Side-chain swaps in a minibinder against a bacterial antitoxin domain

The target was an antitoxin component domain protein from a Bifidobacteriaceae toxin-antitoxin system.

Target sequence: MSKSNKTNDMVHVAAIRKYLRTAEKFITNVNFDEFTQDEEKQYAVAHAIEQAGENVKKLSTSFRKNVNNVEWREIAGMRDCIVHNYEGIDLEILYFSVKQDSKKVIEILTEYIDKNKEFYNDDLVDFTRVNKPID

Starting binder sequence: RKLFYRIVSRFLLSMIRRYEEAGAPEGDIATLKSLKQYFQDAGNSADDVDDDDARRAAEELVRFLRKNKDSSGRRGKYEAMIRFIEDFLDDLN

The predicted pose of the binder on its target:
């Protein structure tokens, strides 16, 4: 695996983890009924998941083979099942996927980042943002 | 495979709620509930389900979606779910 591939993959790994953490933060202590009544959170979480899926599509084949305890294709394809023009957001897929599945992916990506720290740069997640992540 | 089954079950939960709200035929609701239970159990089980059973359930759902996509008001989402399931079916071969 080339150093260029690992550097490019790390950009997308960092983004995926950031967007998943953002999605989890927005629904922390939010039950499904509350989520269905909060359109602002619905759009924010849907955007985060859409961006995570786009970044999954940009991961190298080599990375996906090496980190094979994540179902990468399903994460990438899930976005179209959640959001389609003028058809609204599928709140069941969105909410329960974040609540039940995102933490494991975040943990796997955190382990990868920790083991490959030489390719990680805090600028990958844009420290200048107004809503800087707690971590 | 487990994430695939869980995503499909969540889509089915969404369909069931919409069908119940609309007063859809009880036979259609029963079919959706049976499929949802299968995929929920498959997604939450520690053991892998039989590939032939998974294929049959997935193909039944695709047939249901294709039959109903134009009348659903959600044609794009049905098409996206069909593609999602067909990718899974291709992996089974």
């Amino acid at each position: 695996m080339s150093k260029s591939n690992k550097t490019n993959d790390m950009v997308h790994v960092a983004a995926i983890r950031k967007y998943l953490r953002t999605a989890e933060k927005f629904i922390t202590n939010v039950n499904f009924d509350e989520f269905t009544q909060d359109e602002e959170k619905q759009y924010a979480v849907a955007h985060a998941i859409e961006q995570a899926g786009e970044n999954v599509k940009k991961l190298s084949t080599s990375f996906r083979k090496n980190v094979n305890n994540v179902e990468w294709r399903e994460i990438a394809g899930m976005r179209d099942c959640i959001v389609h023009n003028y058809e609204g957001i599928d709140l069941e897929i969105l909410y329960f996927s974040v609540k039940q599945d995102s933490k494991k992916v975040i943990e796997i990506l955190t382990e990868y980042i920790d083991k490959n720290k030489e390719f990680y740069n805090d600028d990958l997640v844009d420290f200048t943002r107004v809503n800087k992540p707690i971590d | 495979r487990k994430l695939f089954y869980r995503i499909v079950s969540r889509f089915l939960l969404s369909m069931i709620r919409r069908y119940e709200e609309a007063g859809a035929p009880e036979g259609d609701i029963a079919t959706l509930k049976s499929l949802k239970q299968y995929f929920q159990d498959a997604g939450n089980s520690a053991d892998d389900v039989d590939d032939d059973d998974a294929r049959r359930a997935a193909e039944e759902l695709v047939r249901f979606l294709r039959k109903n996509k134009d009348s659903s008001g959600r044609r794009g989402k049905y098409e996206a779910m069909i593609r999602f399931i067909e990718d899974f079916l291709d992996d089974l071969n």

All structures and binding outcomes here were predicted from modelled complexes, and none was measured.

The first mutant put arginine in place of the binder's Asp41, a second-helix residue with no lasting contact with the target. The swap was predicted to be binding-neutral, so the starting design remained the incumbent, the best design so far. Arg41 made no lasting contact either, which probably explains why reversing the charge mattered so little.

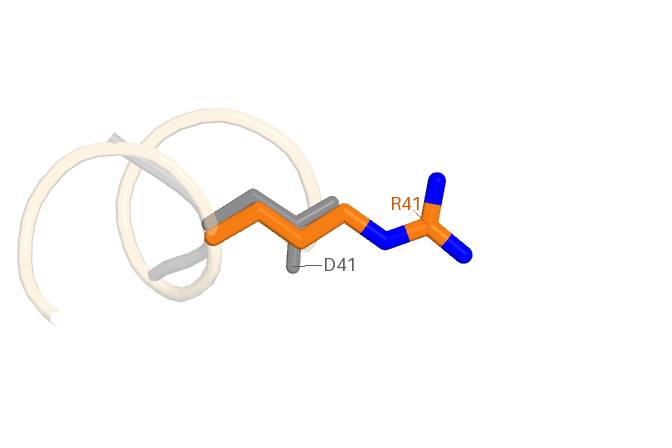
Arginine in place of Asp41, with no target residue near enough to draw; close-ups show old side chains in gray, new ones in orange and target residues in blue. Each close-up shows one of several predicted models, with close polar atoms joined by dashes; the text counts only contacts that most of the models share.

Next came tyrosine in place of Leu3, in the binder's first helix. Leucine lay against the target's Glu71, Glu74 and Asp101, and its backbone hydrogen-bonded to Glu71. When tyrosine was introduced, predicted binding weakened. The ring kept the Glu71 and Asp101 contacts but traded Glu74 for Ile75, and the binder's Phe4 also lost Glu74. The site seemed to fit leucine's shape better.

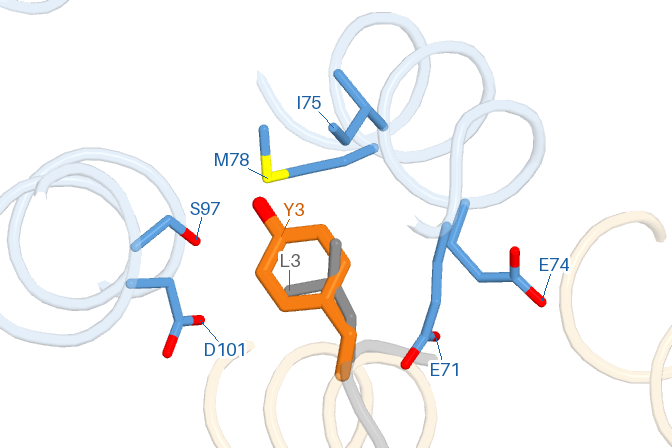
Tyrosine in place of Leu3, with target Glu71, Glu74, Ile75, Met78, Ser97 and Asp101.

Threonine was then tried in place of the same Leu3. Owing to this swap, the modelled complex weakened sharply. Thr3 made only a hydrogen bond to the target's Glu71, and the binder's Phe4 again left Glu74. A short, polar side chain apparently could not cover the surface that leucine had.

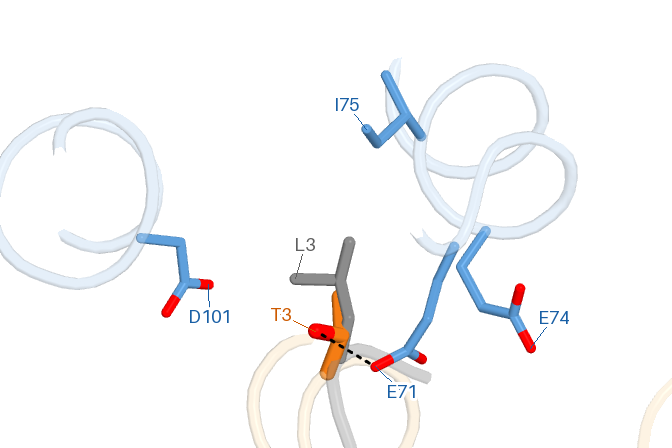
Threonine in place of Leu3, with target Glu71, Glu74, Ile75 and Asp101.

Another mutant had threonine in place of the binder's Arg6, which formed a salt bridge from the first helix to the target's Asp101. This was a large predicted loss for binding. Thr6 only grazed Asp101, presumably lacking both the reach and the charge to pair with it.

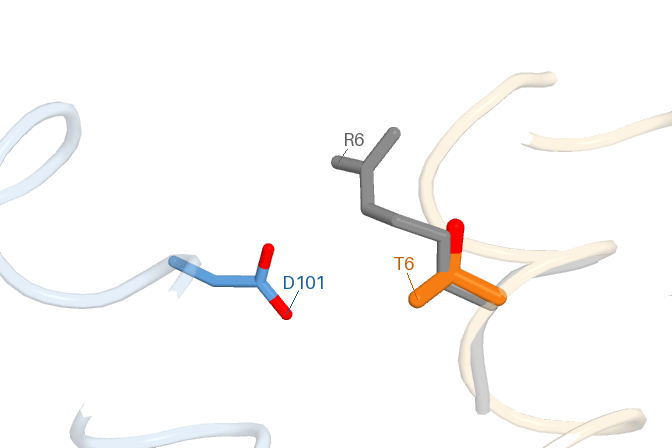
Threonine in place of Arg6, with target Asp101.

Lysine in place of Arg6 offered the target's Asp101 a different positive partner. With it, predicted binding weakened, though less than with threonine. The salt bridge survived, so charge alone seemed insufficient. Arginine's broad guanidinium group may have engaged the carboxylate better than lysine's amine.

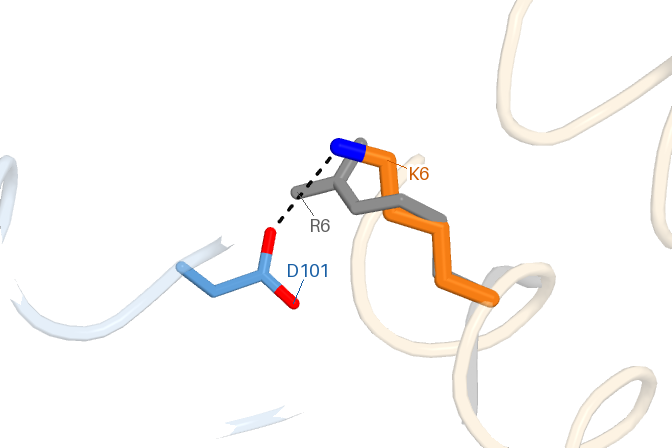
Lysine in place of Arg6, with target Asp101.

In the binder's fourth helix, glutamate was put in place of Asp87, which just brushed the target's Arg73. The modelled complex held about as before, and the swap was not kept. The longer side chain rested against Arg73 and formed a salt bridge with it. Exposed ion pairs compete with water, which may be why this one added so little.

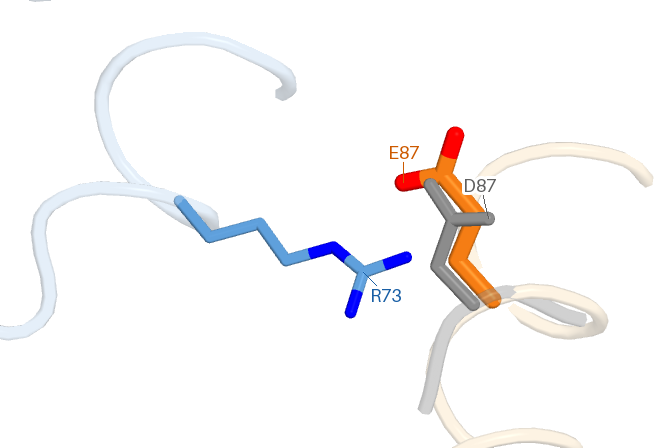
Glutamate in place of binder Asp87, with target Arg73.

The next mutant combined tyrosine in place of Arg10 with glutamine in place of Leu13, both in the binder's first helix. Arg10 lay against the target's Ile93 and Phe96, hydrogen-bonded to Ser97 and Gln100, and formed a salt bridge with Asp101, while Leu13 touched Glu92. The pair was a predicted gain for binding, and this mutant became the incumbent. Tyr10 covered Ile93, Phe96 and Ser97 and hydrogen-bonded to Gln100 and Asp101, while Gln13 stayed against Glu92. A ring with a polar tip plausibly suited this part greasy, part polar patch, but neither swap could be credited alone.

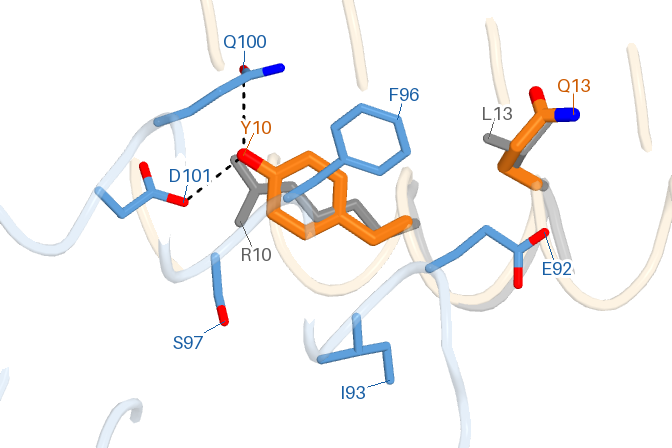
Tyrosine in place of Arg10 and glutamine in place of Leu13, with target Glu92, Ile93, Phe96, Ser97, Gln100 and Asp101.

Leucines were then put in place of both Phe84 and Phe88 in the binder's fourth helix. Phe84 rested on the target's Glu74, Gly77 and Cys81, and Phe88 skimmed Arg73. When both swaps were introduced, predicted binding weakened. Leu84 kept only Glu74, and Leu88 had no lasting contact. A flat ring may have covered the surface around Gly77 better, although either swap could have been responsible.

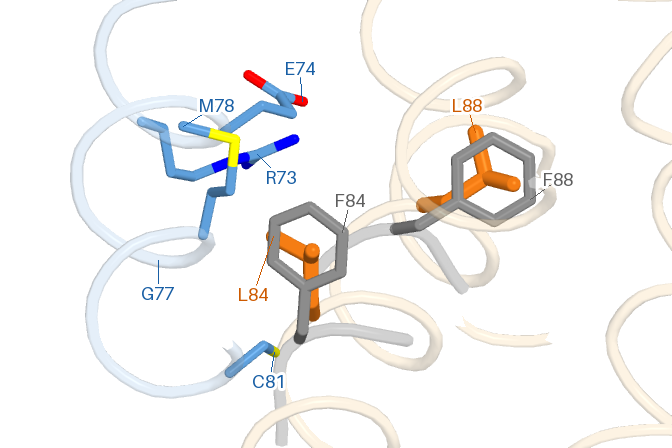
Leucines in place of Phe84 and Phe88, with target Arg73, Glu74, Gly77, Met78 and Cys81.

Phenylalanine in place of the binder's Tyr10 removed just the hydroxyl, from a residue that hydrogen-bonded to the target's Gln100 and Asp101. Owing to this swap, the modelled complex weakened greatly. The ring still lay against Ile93, Phe96 and Ser97 and also touched Gln100, but the hydrogen bonds were gone. Both arginine and tyrosine had supplied such polar links, which suggested that the site needed them.

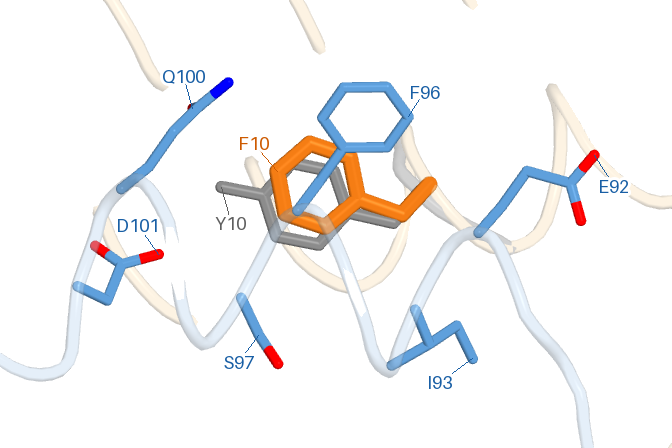
Phenylalanine in place of Tyr10, with target Glu92, Ile93, Phe96, Ser97, Gln100 and Asp101.

The following mutant carried lysine in place of the binder's Gln13, which touched the target's Glu92, and phenylalanine in place of Met81, which touched the target's Cys81. Together they were a heavy predicted loss for binding. Both contacts persisted, and Lys13 also reached Phe96. However, the binder's Arg74 lost a salt bridge to Asp90, and its Arg75 and Gly76 lost backbone hydrogen bonds to Glu87, though its Arg18 gained a salt bridge there. The start of the fourth helix may have been displaced, by either swap or both.

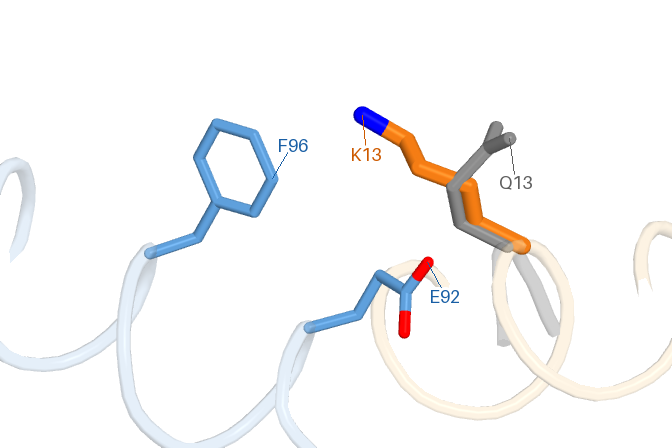
Lysine in place of Gln13, with target Glu92 and Phe96.

Valine then went in place of the binder's Arg75, whose backbone hydrogen-bonded to the target's Glu87. With this swap, predicted binding was essentially unchanged, and the incumbent stood. Val75 kept the bond, although the binder's Lys77 lost one to the backbone of Ile82. The side chain probably mattered little because the main chain made the contact.

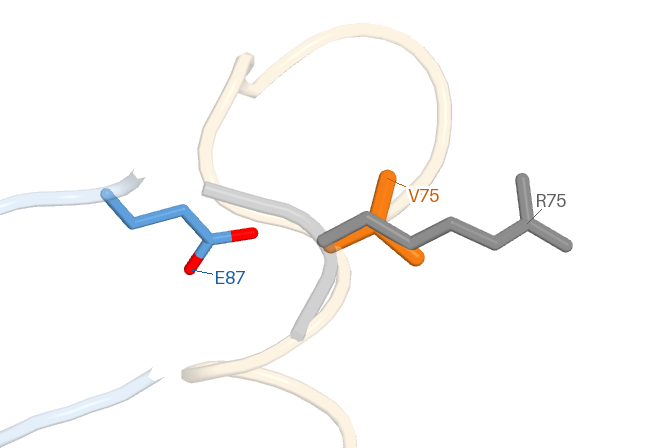
Valine in place of Arg75, with target Glu87.

Arginine was tried in place of the binder's Lys77, which hydrogen-bonded to the backbone of the target's Ile82, Glu87 and Gly88 and leaned on His84 and Glu87. The modelled complex stayed about as strong, so lysine was retained. Arg77 kept Glu87 and Gly88 but exchanged Ile82 and His84 for Ile89 and Asp90, while the binder's Arg74 lost its salt bridge to Asp90. This target loop seemed to accept either long hydrogen-bond donor.

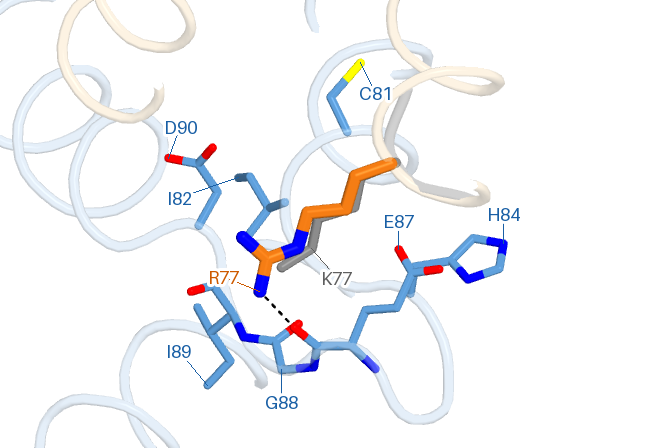
Arginine in place of Lys77, with target Cys81, Ile82, His84, Glu87, Gly88, Ile89 and Asp90.

Another mutant paired arginine in place of the binder's Ile7 with tyrosine in place of Ala80. Ile7 touched the target's Glu74 and Met78, and Ala80 its Asp80 and Cys81. The pair was a large predicted loss for binding. Arg7 additionally reached Cys81, Ile93 and the Glu74 backbone, and Tyr80 reached His84, but the binder's Phe4 lost Glu74 and its Ser14 lost a hydrogen bond to Asp90. Crowding, or a charge buried beside Met78, may have outweighed the added contacts.

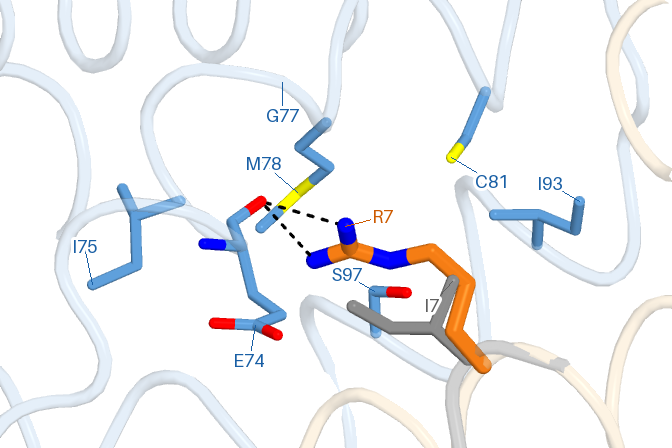
Arginine in place of Ile7, with target Glu74, Ile75, Gly77, Met78, Cys81, Ile93 and Ser97.

Glutamate was next put in place of the binder's Leu3, amid the target's Glu71, Glu74 and Asp101. When it was introduced, predicted binding weakened severely. The mutant could not be placed reliably on the target, so its contacts were unknown. Repulsion from these acidic neighbours was a likely cause, along with the loss of leucine's fit.

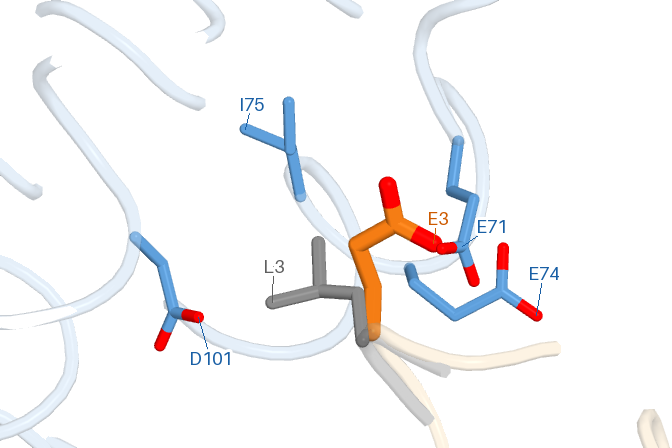
Glutamate in place of Leu3, laid onto the incumbent's pose, with target Glu71, Glu74, Ile75 and Asp101.

Glycine was then tried in place of Phe11, which extended from the binder's first helix onto the target's Ile93. Owing to this swap, the modelled complex strengthened, and the mutant became the incumbent. Gly11 only skimmed Asp90 and Ile93, while the binder's Arg74 lost its salt bridge to Asp90 and its Lys77 left His84. These contacts did not explain the gain, though removing the ring may have relieved crowding.

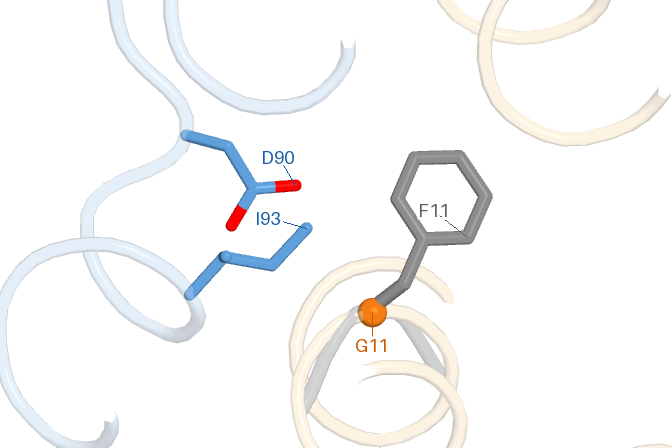
Glycine in place of Phe11, with target Asp90 and Ile93.

The next mutant had glutamate in place of the binder's Lys2, whose backbone hydrogen-bonded to the target's Glu71, and alanine in place of Phe84, the ring over Glu74, Gly77 and Cys81. This was a large predicted loss for binding. Glu2 kept its backbone bond and gained a salt bridge with the target's Lys104, but Ala84 touched only Met78, and the binder's Asp91 came close to the like-charged Glu74. Losing the ring was a plausible cause, though it was not tested alone.

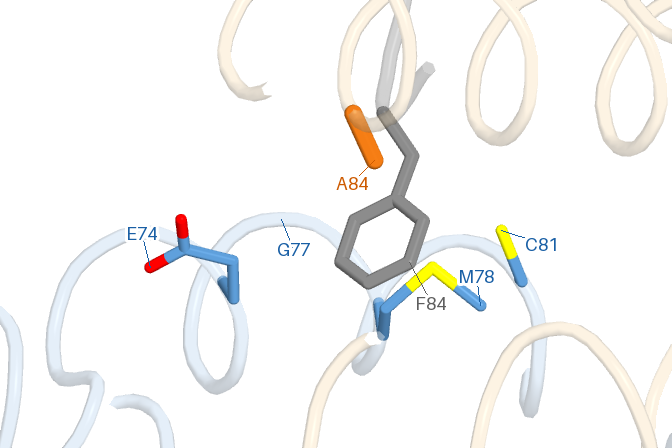
Alanine in place of Phe84, with target Glu74, Gly77, Met78 and Cys81.

Valine in place of the binder's Leu3 was combined with threonine in place of Phe84, two residues that both touched the target's Glu74. When they were introduced, predicted binding weakened greatly. Val3 held Glu71 but lost Glu74 and Asp101, and Thr84 only brushed Gly77 and Cys81. Both side chains were probably too short, but their effects could not be separated.

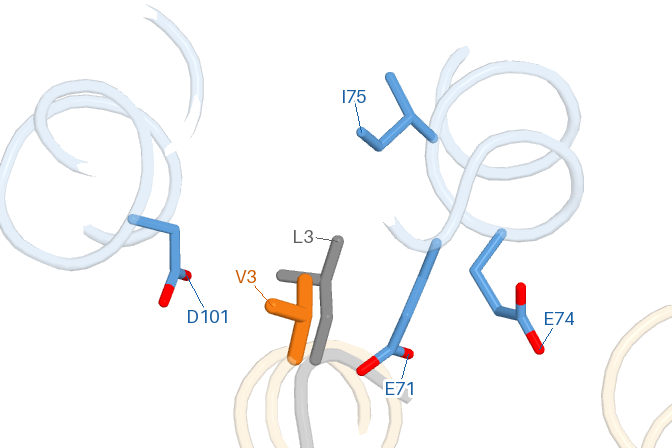
Valine in place of Leu3, with target Glu71, Glu74, Ile75 and Asp101.

The best design overall carried Tyr10, Gly11 and Gln13. It was predicted to bind better than the starting design, and its interface was modelled with confidence.

Final binder sequence: RKLFYRIVSYGLQSMIRRYEEAGAPEGDIATLKSLKQYFQDAGNSADDVDDDDARRAAEELVRFLRKNKDSSGRRGKYEAMIRFIEDFLDDLN

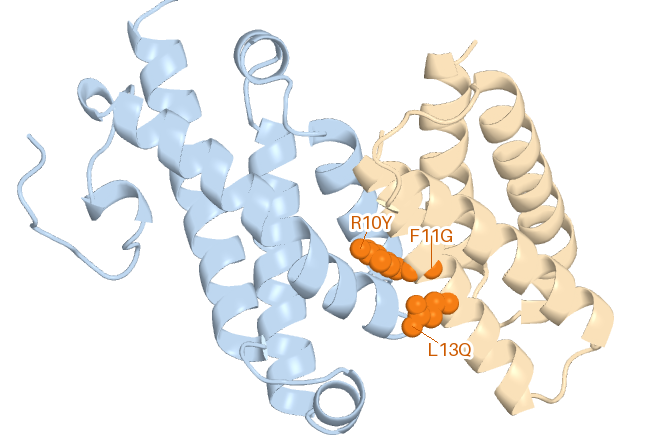
The whole final complex, with the target in pale blue, the binder in pale orange and side chains that differ from the start as orange spheres.

The predictions favored a binder that met this target with its first and fourth helices. In the first, they favored leucine at position 3 against the target's Glu71, Glu74 and Asp101, and arginine at 6 to pair with Asp101. At 10 they favored tyrosine, its ring on Ile93 and Phe96 and its hydroxyl bonded to Gln100 and Asp101. Glycine was preferred to phenylalanine at 11, and Gln13, Ser14 and Arg17 of the binder faced the target's Glu92.

In the fourth helix, binder positions 75 to 77 held the target's Glu87 through their backbone, with lysine or arginine acceptable at 77, and Asp91 paired with the target's Arg73. Keeping the binder's Ile7, Ala80, Met81 and Phe84 against the target helix running from Glu74 to Cys81 also looked preferable, though that evidence came only from paired swaps. The predictions argued against acidic, short or bulky aromatic side chains at binder position 3, against lysine or threonine at 6, against losing the hydroxyl at 10, and against assuming that extra contacts would improve predicted binding.